A binder for this site on catechol 2,3-dioxygenase must contend with mixed chemistry: exposed β-strands and their neighboring loops set aliphatic and aromatic side chains directly beside charged ones. The binder here is a 124-residue nanobody, numbered sequentially along its chain rather than by an antibody convention. All structures and binding effects described are computed, not measured.

Target sequence: MKQRRIAHITLLVKNYDDAIDFYTQKLGFSVFKDVKLSETKRWVVIAQKSESGIGLLLAQADGDLQMKMVGHQAGGRVFLFLHTDDFWRDYTEMKEKGVAFKESPRNEAYGTVVVFKDLYGNLWDLIEPK

Starting nanobody: QVQLQESGGGLVQAGGSLRLSCATSTHISSIDFLAWFRQAPGKEREFVAVLEFEFGSTDYANSVKNRFTISRDNAKNTVYLQMNSLKPEDTAVYYCAAIVVTKKGTVGVEFDNWGQGTQVTVSS

The predicted pose of the binder on its target:
Amino acid sequence: MKQRRIAHITLLVKNYDDAIDFYTQKLGFSVFKDVKLSETKRWVVIAQKSESGIGLLLAQADGDLQMKMVGHQAGGRVFLFLHTDDFWRDYTEMKEKGVAFKESPRNEAYGTVVVFKDLYGNLWDLIEPK
Amino acid sequence: QVQLQESGGGLVQAGGSLRLSCATSTHISSIDFLAWFRQAPGKEREFVAVLEFEFGSTDYANSVKNRFTISRDNAKNTVYLQMNSLKPEDTAVYYCAAIVVTKKGTVGVEFDNWGQGTQVTVSS
């Protein structure tokens, strides 16, 4: 059987270290790779440790077009969906750490869910599926 | 420690093409990243292209994007830099550099294994 998988999703950032700090300190991501290429360019991959192998490849925005897209990668819709095995544990921890939530948590047929913003305004779901 | 040897440099007219090779002394499976850098006279060394080996992902400096392509041949333990549409500004000594897999991993590291360099001269 042929095997293909999504290895990385590009996340546009204004500053590598600000993004690393936010995602590791507030969302529990780990840095898997961080290689200096130049004074302004790094190869940075962050990911959750649990499974999948999908990483976020941080890309520092270069030029006006990319800078305008920072925080708007899904055009104002939810960009990514973060599944959790314990919604209230993670929601409470993220709230204590200052993560901006766009709404109060909802109980839906498919799970307990809340929309939050990353440091640039991209929208994410935190969801515990049923 | 890996030994790296560049080849394929030379003199070429503007608009022309060259392919550089970087032969590695170790099996390619022990390399995490391989990159090309270049240094023109009187300037600091600058990043050109990188190949990340686990997934085969690549990236380029803006000045060479869409003109240069980095690739590998695992059977030959060699990485290539295909340089098309060459400009006088591409004139430099080109170095390949590598980061090998170690117990320390690849977080907070810089390239620490370098070749001797190969001269590329692009004439008007």

Each variant is built on and compared with the reference, the best design so far, which is initially the starting nanobody.

S57G+G105L alters CDR2 Ser57, which rests against target Trp43, and CDR3 Gly105, which has no steady contact. This variant is predicted to bind more tightly than the reference, and replaces it. Gly57 only grazes the tryptophan, while Leu105 meets target Phe32. Relief of crowding or added hydrophobic contact could be responsible.

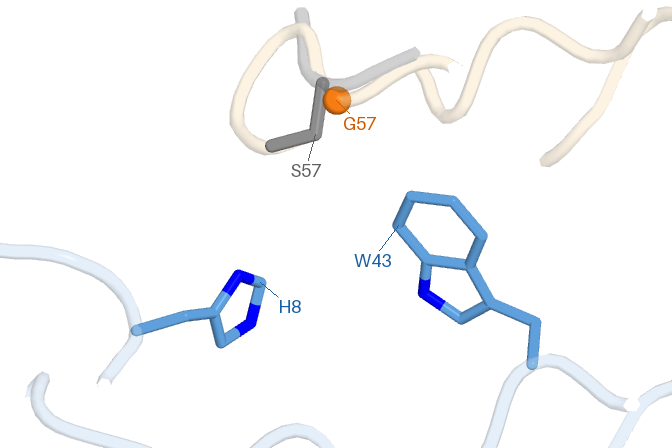
S57G beside target His8 and Trp43, with the old side chain gray, the new one orange and target residues blue. Each close-up shows one of several predicted models, with close polar atoms joined by dashes; the description keeps to bonds found in a majority of the models.

L105A+V109M shortens Leu105, which lies on target Phe32, and replaces Val109, which brushes target Asp34, Val35 and Lys36. The prediction classifies it as affinity-neutral, and the reference stands. Ala105 still reaches the phenylalanine, and Met109 pairs its backbone with target Lys36. The full leucine may be dispensable here, unless the substitutions offset each other.

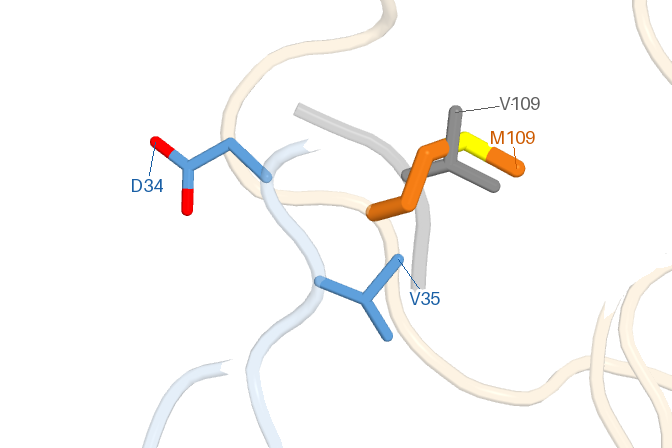
V109M beside target Asp34 and Val35.

F55Y+V107K changes CDR2 Phe55, which contacts target Arg5, Ala7 and His8, and CDR3 Val107, which contacts target Val31. Against the reference, the variant is modelled to bind more tightly, and both substitutions are kept. Tyr55 retains target Ala7 and His8, while Lys107 forms a salt bridge with target Asp17. Binder Gly108 and Val109 gain hydrogen bonds to target Asp34 as Thr106 loses its own, so the benefit may partly reflect a reseated CDR3.

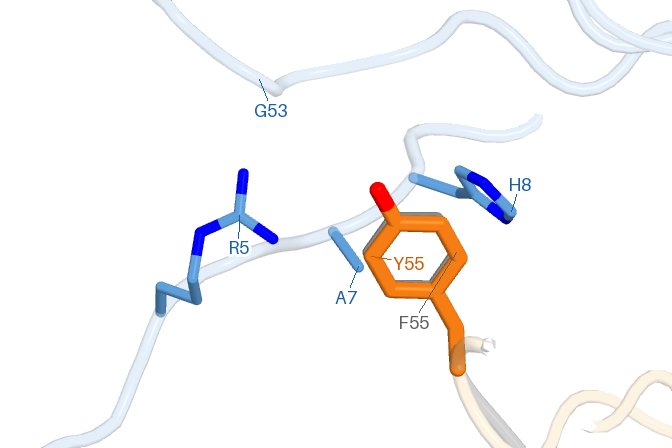
F55Y beside target Arg5, Ala7 and His8.

D59P+F111L replaces CDR2 Asp59, which pairs with target Lys41 and touches Trp43, and CDR3 Phe111, which covers target Val35 and Leu37. It is computed to be strongly unfavorable for binding and is discarded. No reliable pose emerges, so a lost charge pair, a strained backbone and reduced hydrophobic coverage remain conjectures.

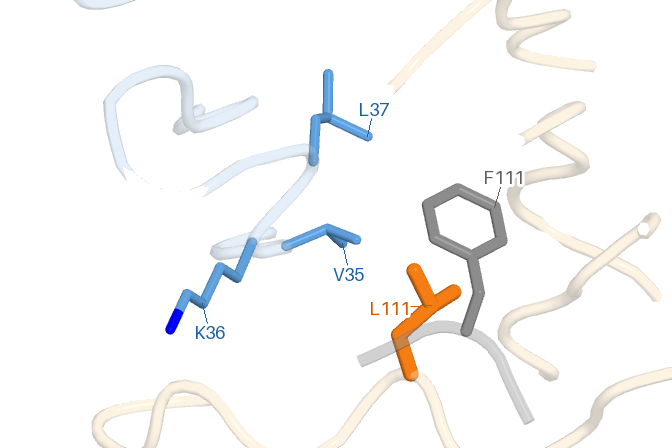
F111L beside target Val35, Lys36 and Leu37.

D32A+K107G removes the side chains that bridge CDR1 Asp32 to target Lys33 and CDR3 Lys107 to target Asp17. Predicted binding moves essentially nowhere, and the reference stays. Ala32 has no steady contact and Gly107 skims target Asp34, whose backbone now bonds to binder Leu105. The salt bridges may be worth little, or the new backbone bond may compensate.

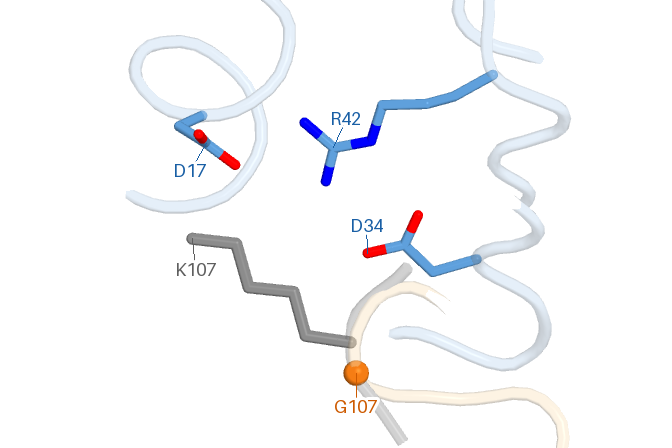
K107G beside target Asp17, Asp34 and Arg42.

D32A+G108L+V109T again removes the bridge to target Lys33. It also changes Gly108, hydrogen-bonded to target Asp34, and Val109, which touches target Val35 and pairs with the backbone on either side. In the computational screen, it is predicted to strengthen binding and becomes the reference. Leu108 lies across target Asp34, Lys36 and Arg42, and Thr109 preserves the backbone pairing. Binder Leu105 gains a backbone bond to target Asp34, while Lys107 loses its salt bridge. Leu108 plausibly helps by covering the aliphatic stems of charged residues, although its effect is not isolated.

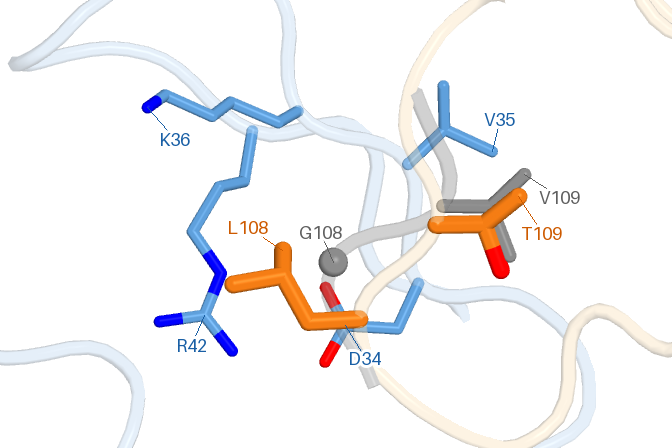
G108L+V109T beside target Asp34, Val35, Lys36 and Arg42.

E52D+I99V+T106V shortens CDR2 Glu52, which pairs with target Lys33 and contacts Trp43, and CDR3 Ile99, which contacts target Val35. Thr106 only grazes target Val31 and Phe32. This variant is predicted to bind far less tightly than the reference and is dropped. Asp52 keeps both partners and adds a hydrogen bond to the tryptophan, Val106 stays peripheral, and Val99 loses contact. A gap over target Val35 or poorer geometry at the shorter acid could be the cause.

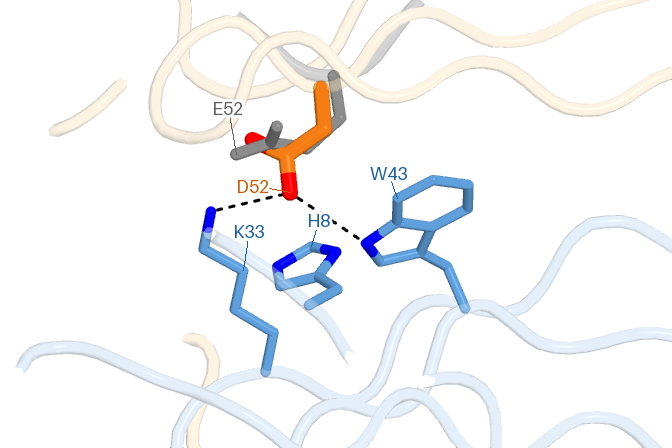
E52D beside target His8, Lys33 and Trp43.

S30N+E52D+E110P combines the same shortening of Glu52 with substitutions at CDR1 Ser30, which has no steady contact, and CDR3 Glu110, which lies against target Lys36. Its computed classification is affinity-reducing, and it is not kept. Asp52 behaves as before, while neither Asn30 nor Pro110 engages the target. The recurrence casts suspicion on aspartate, but the proline's lost contact and rigidity could also matter.

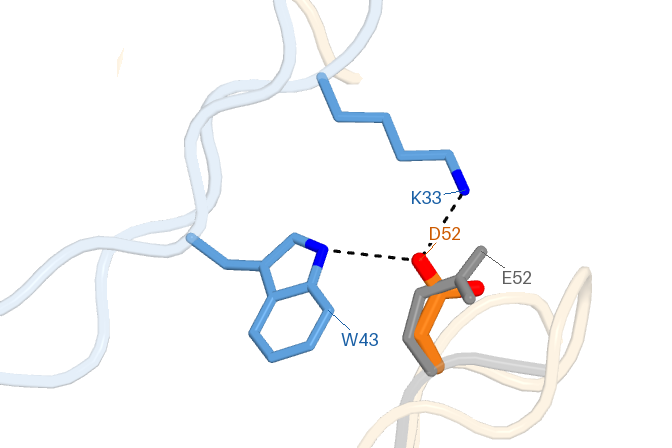
E52D beside target Lys33 and Trp43.

E54Y+L105G changes two neighbors of target Lys33: CDR2 Glu54 forms a salt bridge with it, and Leu105 rests on it while bonding to the target Asp34 backbone. Relative to the reference, which is retained, the variant is expected to bind more weakly. Tyr54 scarcely reaches target Arg5 and Lys33, and the Gly105 backbone bonds to target Val31 instead. Uncovering the lysine probably costs more than the restored bridge from binder Lys107 to target Asp17 returns.

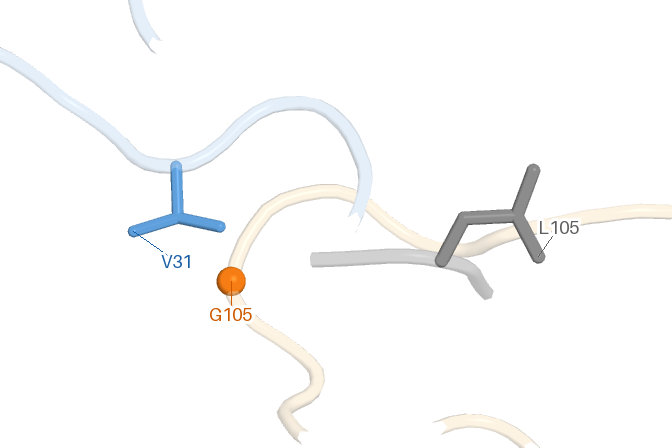
L105G beside target Val31, with the old binder laid onto the new pose.

F33A+L108D replaces CDR1 Phe33, which spans target Lys33, Val35 and Trp43, and Leu108, which covers target Asp34, Lys36 and Arg42. The pair is predicted to be highly unfavorable for binding and is rejected. The variant cannot be placed with confidence. Alanine might leave a central cavity, and the new carboxylate might repel target Asp34.

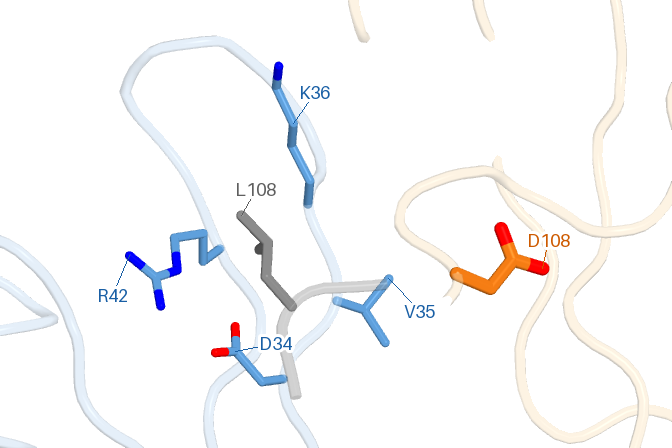
L108D beside target Asp34, Val35, Lys36 and Arg42, with the variant laid onto the earlier design's pose.

I99A+T109H alters Ile99, on target Val35, and Thr109, whose backbone pairs with target Asp34 and Lys36. It pushes modelled binding downward and is set aside. His109 maintains the pairing and binder Glu110 gains a salt bridge to target Lys36, but Ala99 has no steady contact. Lost packing on target Val35 is again a plausible cause.

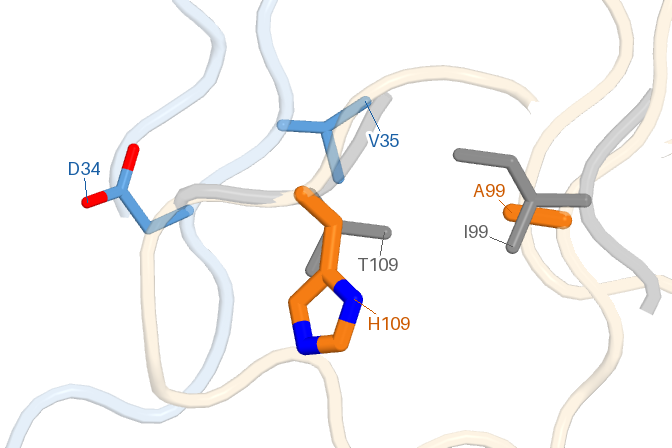
I99A+T109H beside target Asp34 and Val35.

G57V+T106Y+T109R enlarges Gly57, barely in reach of target Trp43, Thr106, at the fringe of target Val31 and Phe32, and the backbone-paired Thr109. The screen predicts greatly weakened binding, so the reference holds. Tyr106 and Arg109 reproduce the earlier contacts, whereas Val57 now presses on the tryptophan and binder Asp59 loses touch with it. This suggests crowding in CDR2, without excluding a cost from the bulkier CDR3.

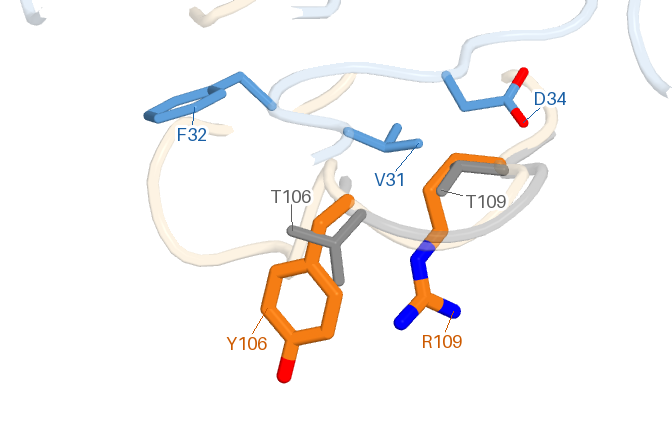
T106Y+T109R beside target Val31, Phe32 and Asp34.

V101A+T109V trims CDR3 Val101, which has no steady contact, and restores valine at the position paired with target Asp34 and Lys36. This variant is predicted to bind about as tightly as the reference and is not adopted. Ala101 remains uninvolved and Val109 makes both backbone bonds, implying that the threonine hydroxyl contributes little.

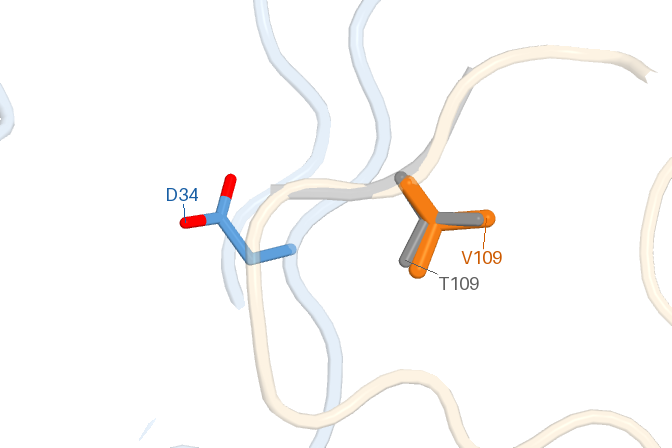
T109V beside target Asp34.

V50Y+L108Q changes CDR2 Val50, seated on target Leu37 and Trp43, and Leu108, on target Asp34, Lys36 and Arg42. Compared with the reference, computed binding is far weaker, and the variant is discarded. Tyr50 keeps the same partners, but binder Phe33, Phe47 and Asp59 lose contact with target Lys33, Leu37 and Trp43, respectively. Gln108 gains a backbone bond to target Asp34 and leaves Lys36. The large ring may disrupt a closely fitted core, and glutamine may be a poorer cover than leucine.

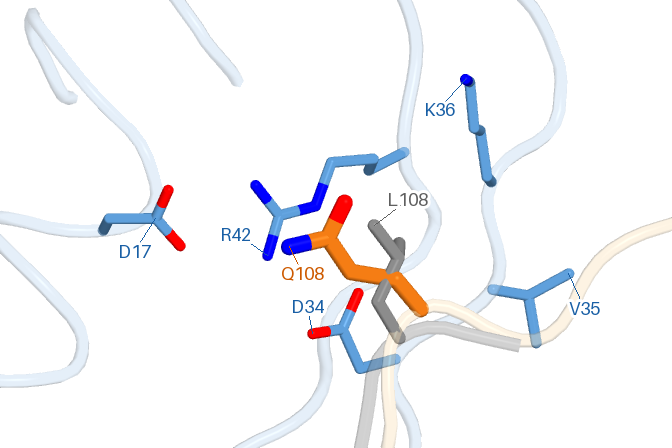
L108Q beside target Asp34, Lys36 and Arg42.

Y55D+G57A+L105H replaces Tyr55, on target Ala7 and His8, Gly57, near target Trp43, and Leu105, on target Lys33 and Asp34. It is modelled as unfavorable for binding and is not carried forward. Asp55 still touches target Ala7, hydrogen-bonds to His8 and pairs with Lys33. Ala57 contacts the tryptophan, and His105 keeps the leucine's contacts. These contacts do not explain the loss, although desolvating the new polar groups could contribute.

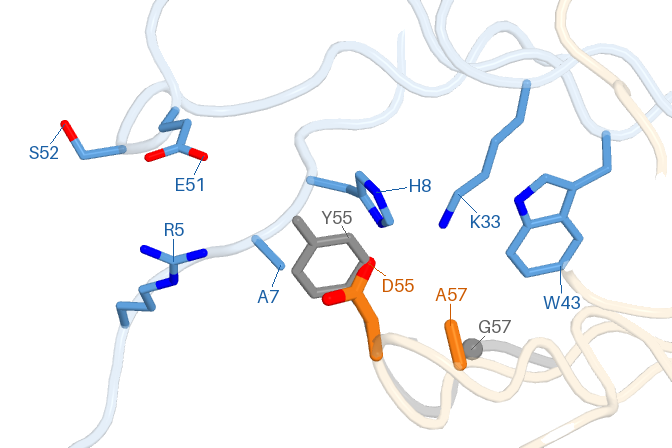
Y55D+G57A beside target Ala7, His8, Lys33 and Trp43.

G57N+L105Q+T109W changes Gly57 and Leu105 in those same settings, along with Thr109, paired with target Asp34 and Lys36. It drives predicted binding sharply downward, leaving the reference in place. Asn57 meets target Trp43 and hydrogen-bonds to His8, while Gln105 disengages. Trp109 spreads over target Lys33, Asp34 and Val35 but loses the backbone bond to Lys36. Binder Leu108 and Glu110 also release target Arg42 and Lys36, respectively, suggesting a displaced CDR3, perhaps compounded by crowding at binder position 57.

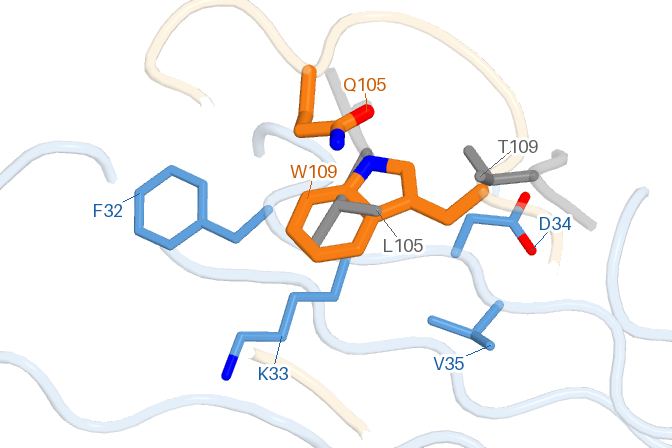
L105Q+T109W beside target Phe32, Lys33, Asp34 and Val35.

The best design overall is D32A+F55Y+S57G+G105L+V107K+G108L+V109T. It is predicted to bind far more tightly than the starting nanobody, with a confidently modelled interface.

Final sequence: QVQLQESGGGLVQAGGSLRLSCATSTHISSIAFLAWFRQAPGKEREFVAVLEFEYGGTDYANSVKNRFTISRDNAKNTVYLQMNSLKPEDTAVYYCAAIVVTKKLTKLTEFDNWGQGTQVTVSS

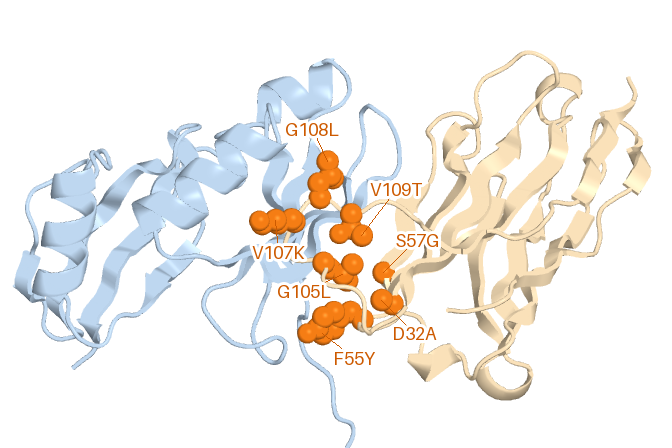
The final complex, with the target pale blue, the binder pale orange and side chains that differ from the start as orange spheres.

The predictions favor a closely fitted hydrophobic surface over target Val35, Leu37 and Trp43, supplied by aromatic Phe33, Phe47 and Phe111 and aliphatic Val50 and Ile99 of the binder. Around it, they favor binder Glu52 and Glu54 facing target Lys33, Asp59 facing target Lys41, an aromatic ring at binder position 55 against target Ala7 and His8, and glycine at position 57. In CDR3, they favor backbone pairing with target Asp34 and Lys36, a modest side chain such as threonine or valine at position 109, and leucines at 105 and 108, although alanine at 105 is tolerated in an earlier reference. Salt bridges from binder positions 32 and 107 appear optional.

The predictions argue against shortening binder residues 33, 52 or 99, adding bulk at 50 or 57, or making 108 polar, and extra polar contacts alone do not ensure stronger predicted binding. Because every variant combines substitutions, each positional preference remains an inference.